The surface this nanobody covers is a compact patch where helices meet a pair of short strands and the loop joining them. It belongs to a TrmB N-terminal domain-containing transcription regulator from Halalkalicoccus. All structures and binding effects here are computational predictions, with no experimental measurements behind them.

Target: MNSQQPIANQSEATVEPVPPSLDSSTSKLVYVYLSSSESATIDELHAALDVEKLTLYPILNTLMTANLVTQSEGRYSCQNHSICEMGS

Starting nanobody: QVQLQESGGGLVQPGGSLRLSCAASGSNISDYIVGWYRQVPGKERELVATIEPNGDTAFADSARGRFTISRGNAKNTVYLQMNNLKPEDTAVYYCWSQDERKSGSQTWGQGTQVTVSS

The predicted pose of the binder on its target:
């Protein structure tokens, strides 16, 4: 299980922009968007990515099960650790 | 804590209709997103329909135009109306819900079998 990139204060870690464990291009797109936007609702993801909600919900559930994404009050966000800090 | 119980499955001929019910207990599901997944043996579950607390619905391409989803809030129940059923709709159908407010918890029902066969 590989987690994705980087690095605010990690001097040793080399991290990838998207975790290698993500299998589909749509899943990677959703994850990258959440990494750069801090959080989004399902409607915001649908509008921003032009991905149907029926595709988004299973992707988000998979990402949450893998501890890459969390959800609170209708908003999805990248799990707060080094792989979520793209260029931070 | 919400619990979900599906009903309404069965054997039906191609072109027929069924209405599945997802009855909830423990919490009022009008504040939850509710969806229906289906699973063919040996395959992953497929999300086919959702209804949000505001009443917005969405459907998989395979279900669009044939299925509708609705809430019976007085009965704390969500319904999936399936029309013009095809053999490829044969699966176990699971009700699923997610609390969108503060917790994000998910709940699954036990499933109900739908078989479309002549």

Residues are numbered sequentially along each chain, not by an antibody scheme. Substitutions are always in the binder, and each mutant is compared with the parent sequence, the best design so far.

The first mutant is A58→N, at a CDR2 alanine that only grazes target K53 and L54. Predicted affinity is about the same. The asparagine rests against both residues, but binder L47 loses contact with target Y57, so gains and losses may cancel.

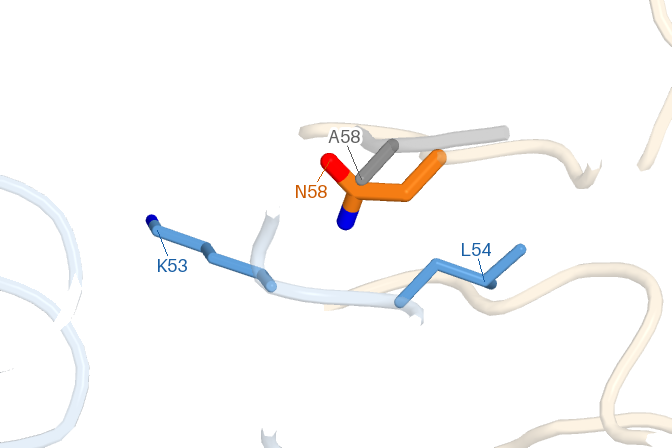
A58→N beside target K53 and L54, with the old side chain gray, the new one orange and target residues blue. The close-ups each come from a single predicted structure, whose polar contacts are dashed; the discussion ignores those that don't recur across predictions.

A58→V + S103→P + G104→S changes that alanine along with two CDR3 residues that brush target Q71. The mutant ranks lower. Valine meets target K53 and L54, S104 hydrogen-bonds to target T70 and Q71, and proline makes little contact. Proline may constrain the loop, but its effect is not isolated.

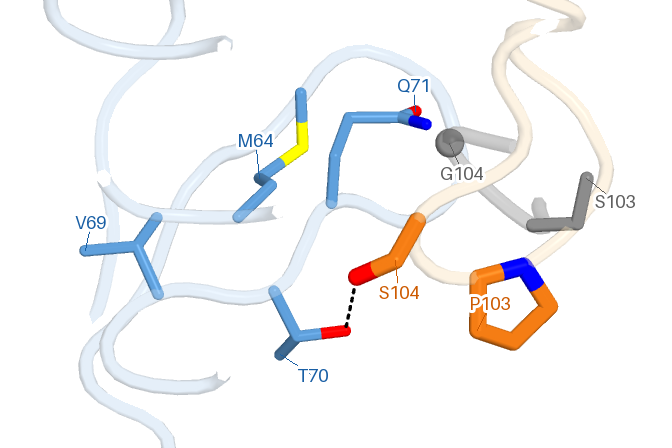
G104→S and S103→P near target M64, V69, T70 and Q71, with the old binder laid onto the new pose.

In T50→L + Q98→V + E100→Q, the original residues respectively lean on target Y57, hydrogen-bond to Y76 and pair backbones with G74. This is a poorer predicted binder. The pose shifts: L50 reaches target L54, but V98 has no steady partner, Q100 bonds to target Q71 instead, and binder L47 and W96 leave Y57. Valine's inability to form side-chain hydrogen bonds may contribute.

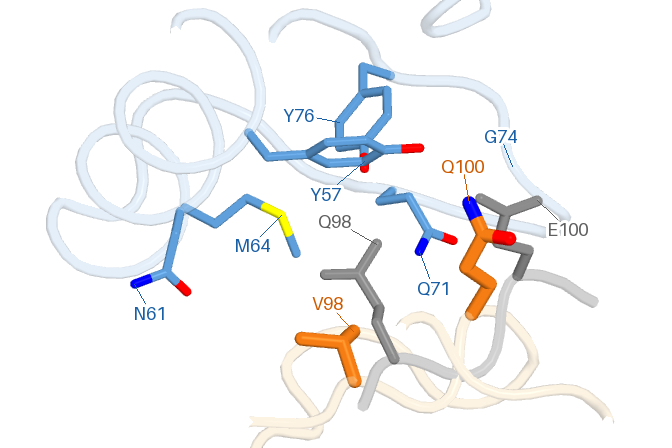
E100→Q and Q98→V with target Y57, N61, M64, Q71, G74 and Y76.

D99→Q replaces a CDR3 aspartate that skims target Q71. The mutant scores level with the parent sequence. Binder Q99 and G104 gain backbone hydrogen bonds with Q71, while binder L47 slips off target Y57. Extra hydrogen bonds need not add up to an advantage.

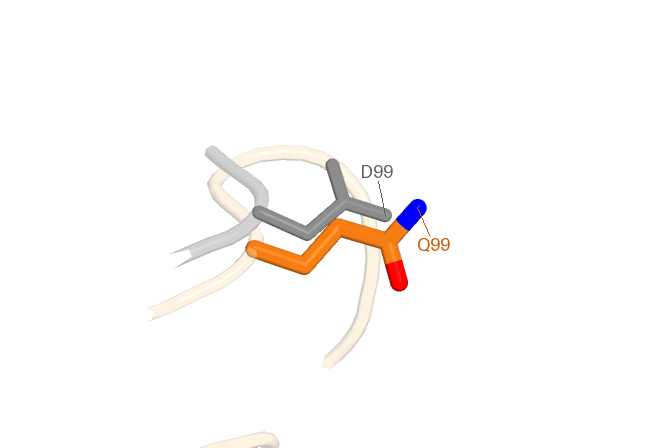
D99→Q, with no target residue close enough to be drawn.

W96→F shrinks the aromatic residue at the base of CDR3, which lies against target Y57. Predicted affinity is far lower, and the binder cannot be placed reliably. Tryptophan's larger ring may be needed to fill this space or support the loop.

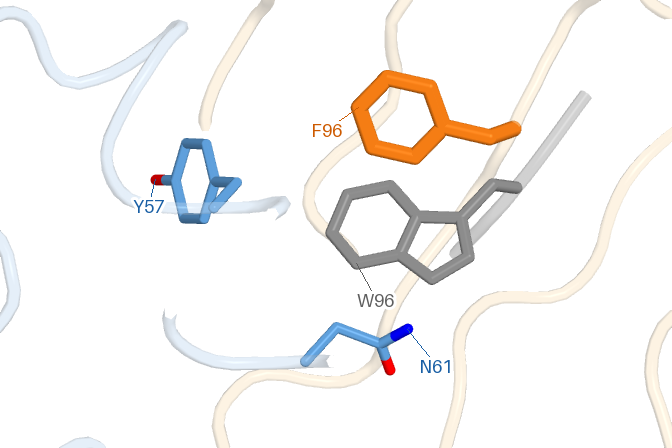
W96→F near target Y57 and N61.

I33→W enlarges a CDR1 residue that also touches target Y57. It scores far below the parent sequence, with no dependable binding geometry. The indole ring is plausibly too bulky for a space that accommodates an aliphatic side chain.

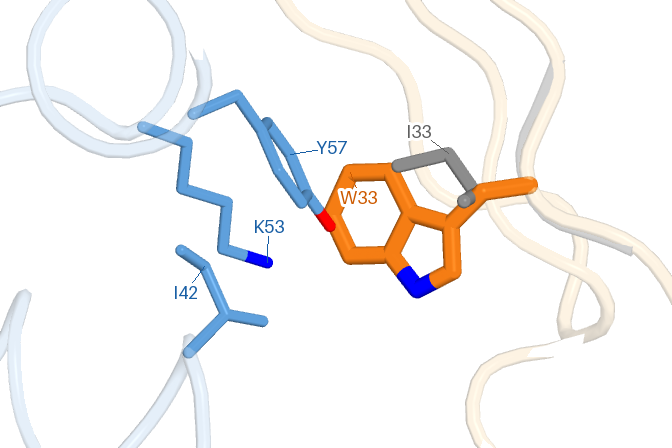
I33→W laid onto the earlier pose, with target I42, K53 and Y57.

Next comes A58→L + S103→K, at sites in light contact with target K53 and L54, and with Q71, respectively. The mutant ranks far lower. Its placement is too uncertain to show whether added bulk, added charge or something else is responsible.

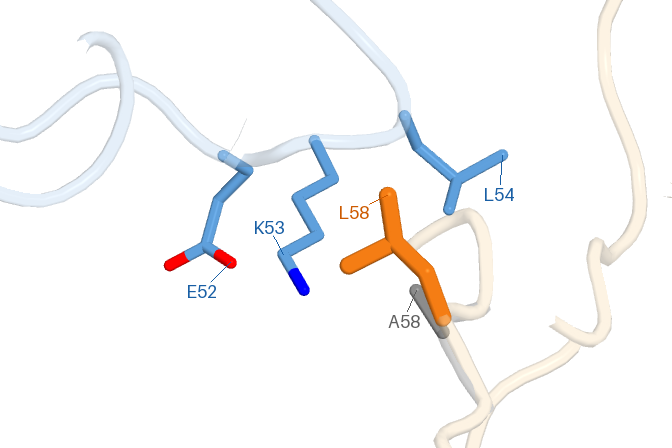
A58→L laid onto the earlier pose, with target E52, K53 and L54.

G104→Y puts a large ring on a glycine that scarcely meets target Q71. Predicted affinity is essentially unchanged. The tyrosine lies against target M64, hydrogen-bonds to T65 and pairs backbones with Q71, though binder L47 again loses target Y57. There seems to be room here, but little reward for filling it.

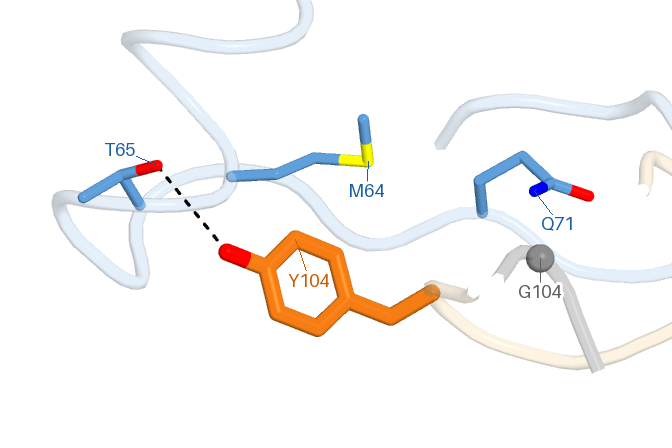
G104→Y with target M64, T65 and Q71.

E52→I + Q106→H alters two polar contacts. Binder E52, in CDR2, forms a salt bridge with target K53 and a hydrogen bond with Y57, despite the like charge of nearby D43. Binder Q106 touches and hydrogen-bonds to target N61. The result is a much poorer predicted binder with no trustworthy pose. Losing the carboxylate is a plausible cause, though histidine may share the blame.

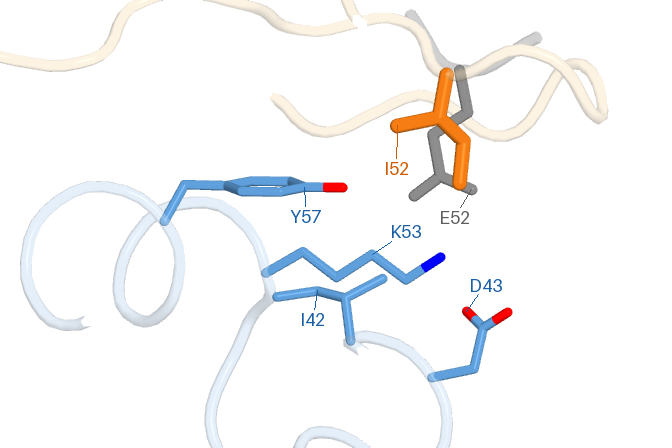
E52→I laid onto the earlier pose, with target I42, D43, K53 and Y57.

W96→P + R101→E replaces the ring against target Y57 and an arginine whose backbone pairs with target E73. This mutant scores far below the parent sequence and has no well-defined pose. Losing tryptophan was already costly alone, and a glutamate near E73 could add repulsion.

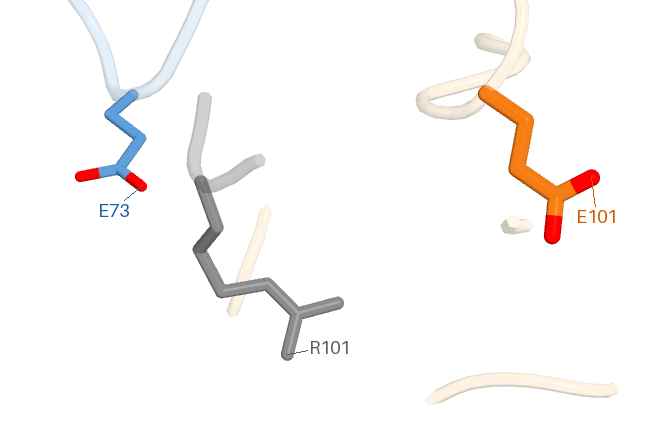
R101→E laid onto the earlier pose, beside target E73.

F59→I changes a CDR2 residue at the fringe of target L54. Predicted affinity is higher, and this becomes the parent sequence. The isoleucine is just as peripheral, but binder T50 now reaches L54 and binder S103 bonds to the backbone of target Q71. The benefit is probably indirect, through how the binder sits.

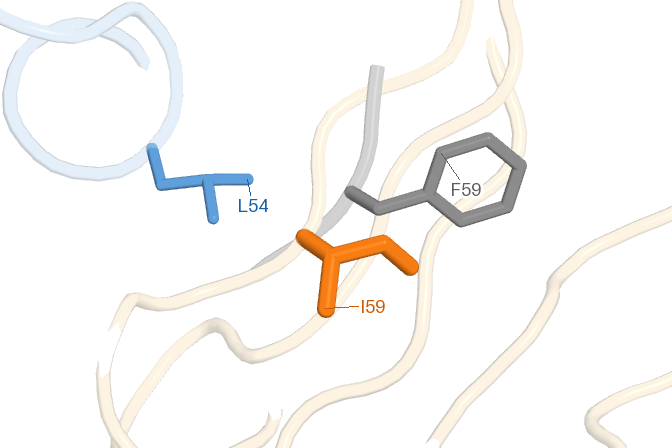
F59→I beside target L54.

E52→W singles out the glutamate that engages target K53 and Y57. The mutant ranks far lower, and no convincing complex emerges. Like isoleucine, tryptophan cannot form the salt bridge, which suggests that this pairing outweighs any repulsion from target D43.

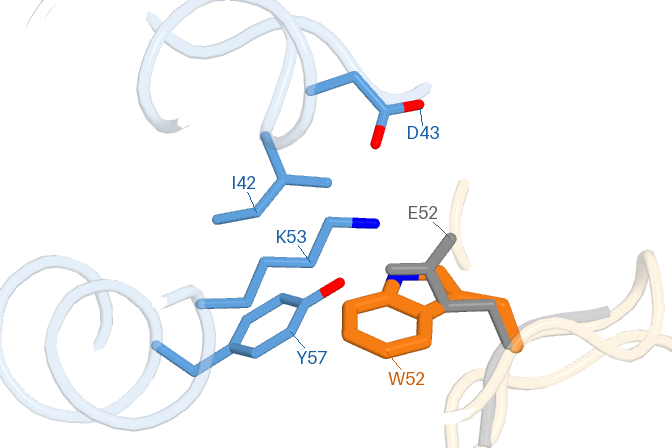
E52→W laid onto the earlier pose, with target I42, D43, K53 and Y57.

With Q98→N + R101→L, the old glutamine hydrogen-bonds to target Y76, while the arginine now only brushes E73. Predicted affinity is lower. N98 bonds to target Q71 instead, L101 remains marginal, and binder E100 and S103 lose their bonds to Q71. The shorter amide may disturb the loop's fit, although leucine could too.

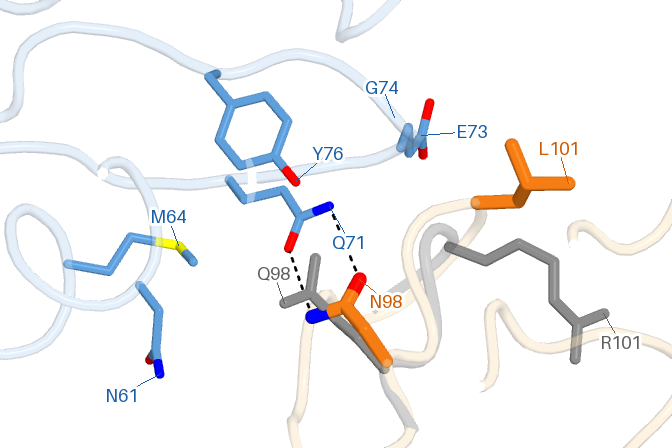
Q98→N and R101→L with target N61, M64, Q71, E73, G74 and Y76.

E100→Q + Q106→E moves a negative charge along CDR3. Binder E100 makes backbone hydrogen bonds with target Q71, E73 and G74, and binder Q106 bonds to target N61. The mutant scores above the parent sequence and replaces it. Q100 retains the pairing with E73 and G74, and E106 both bonds to and rests against N61, although binder Q98 and S103 lose hydrogen bonds. Removing charge near acidic E73 may help, but E100→Q also appeared in a lower-ranking mutant, so context matters.

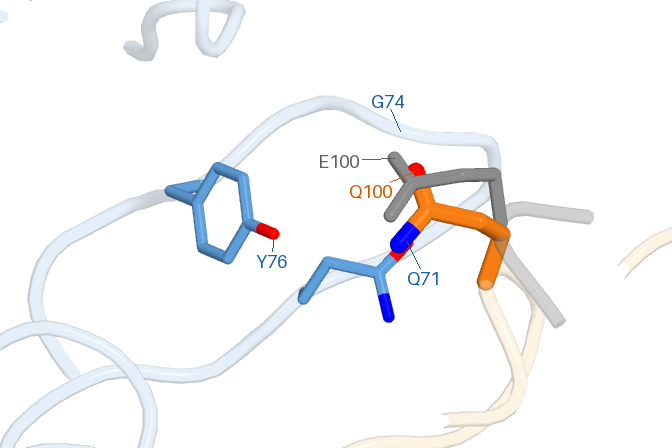
E100→Q with target Q71, G74 and Y76.

T50→V + D56→Q + G104→S changes a threonine against target L54 and Y57, an aspartate near the like-charged target D43, and a glycine without a steady partner. Its rank is about the same. Valine preserves threonine's contacts, Q56 hydrogen-bonds to target K53, and serine finds no lasting contact. Binder D99 loses its bond to target Q71, perhaps offsetting the charge relief.

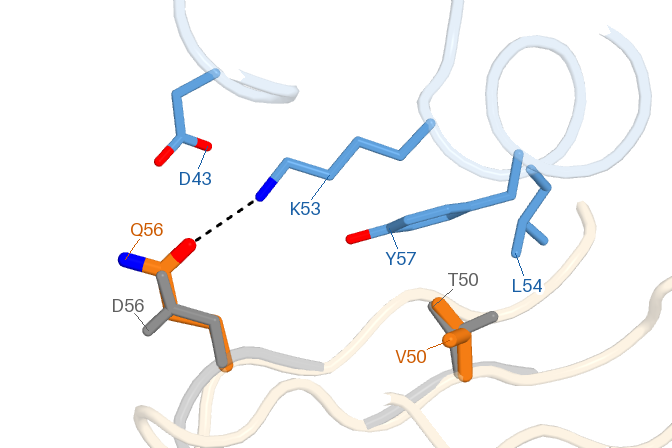
T50→V and D56→Q with target D43, K53, L54 and Y57.

In I33→L + K102→Y + S103→T, the outgoing residues respectively touch target Y57, graze Q71 and hydrogen-bond to T70. This is a better predicted binder and becomes the parent sequence. L33 stays on Y57, Y102 makes a backbone hydrogen bond with Q71, and T103 nestles against target M64 and T70 while bonding to Q71's backbone. Binder Q98 and Q100 also engage Q71, while binder W96 and D99 lose contacts. A snugger CDR3 is a likely explanation, though no single substitution can claim it.

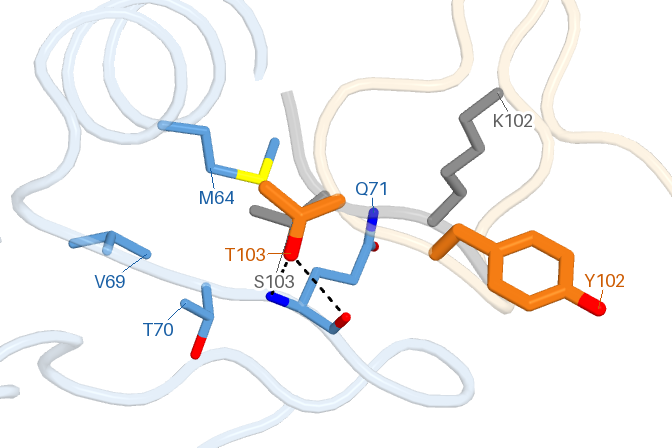
S103→T and K102→Y with target M64, V69, T70 and Q71.

Y102→L + T103→L replaces the tyrosine bonded to target Q71 and the threonine engaging M64, T70 and Q71. The mutant ranks lower. L102 keeps its backbone bond, but L103 retains only T70, and binder Q98 and Q100 lose contacts with Q71. This suggests that threonine's small size and hydroxyl suit the site, although the tyrosine is lost too.

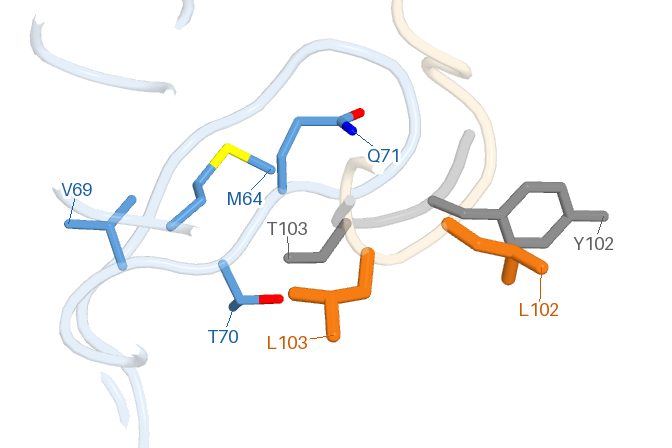
T103→L and Y102→L with target M64, V69, T70 and Q71.

The best design overall carries I33→L + F59→I + E100→Q + K102→Y + S103→T + Q106→E. Its predicted affinity is far higher than the starting design's, and its interface is modelled confidently.

Final nanobody: QVQLQESGGGLVQPGGSLRLSCAASGSNISDYLVGWYRQVPGKERELVATIEPNGDTAIADSARGRFTISRGNAKNTVYLQMNNLKPEDTAVYYCWSQDQRYTGSETWGQGTQVTVSS

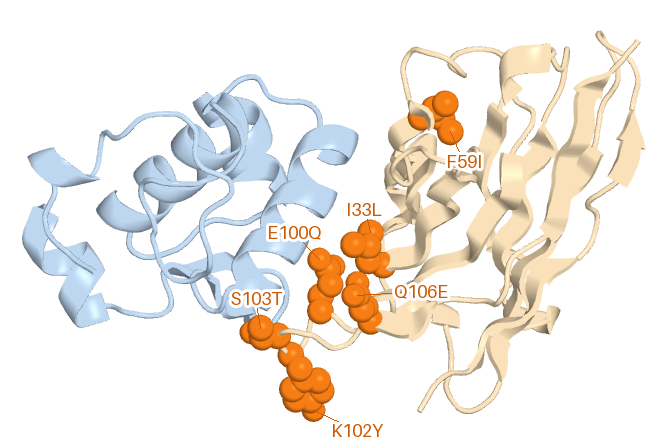
The final complex, with the target pale blue, the binder pale orange and side chains differing from the start as orange spheres.

The predictions favor a binder that covers target L54, Y57 and P58 with modest side chains, here L33, L47 and T50, and offers a glutamate at binder position 52 to target K53 and Y57. Along the target's strand and loop, from T70 to Y76, they favor backbone pairing supported by neutral polar residues: glutamines at binder positions 98 and 100, and threonine at 103 beside target M64, with tyrosine at 102. Isoleucine is preferred to phenylalanine at binder position 59, and glutamate at 106 is supported only in combination.

The predictions argue against a bulky ring at binder position 33, hydrophobic replacements for E52, and replacing W96, although that last test predates the loss of its direct contact with target Y57. Added contacts at binder positions 58, 99 and 104 bring no predicted gain by themselves.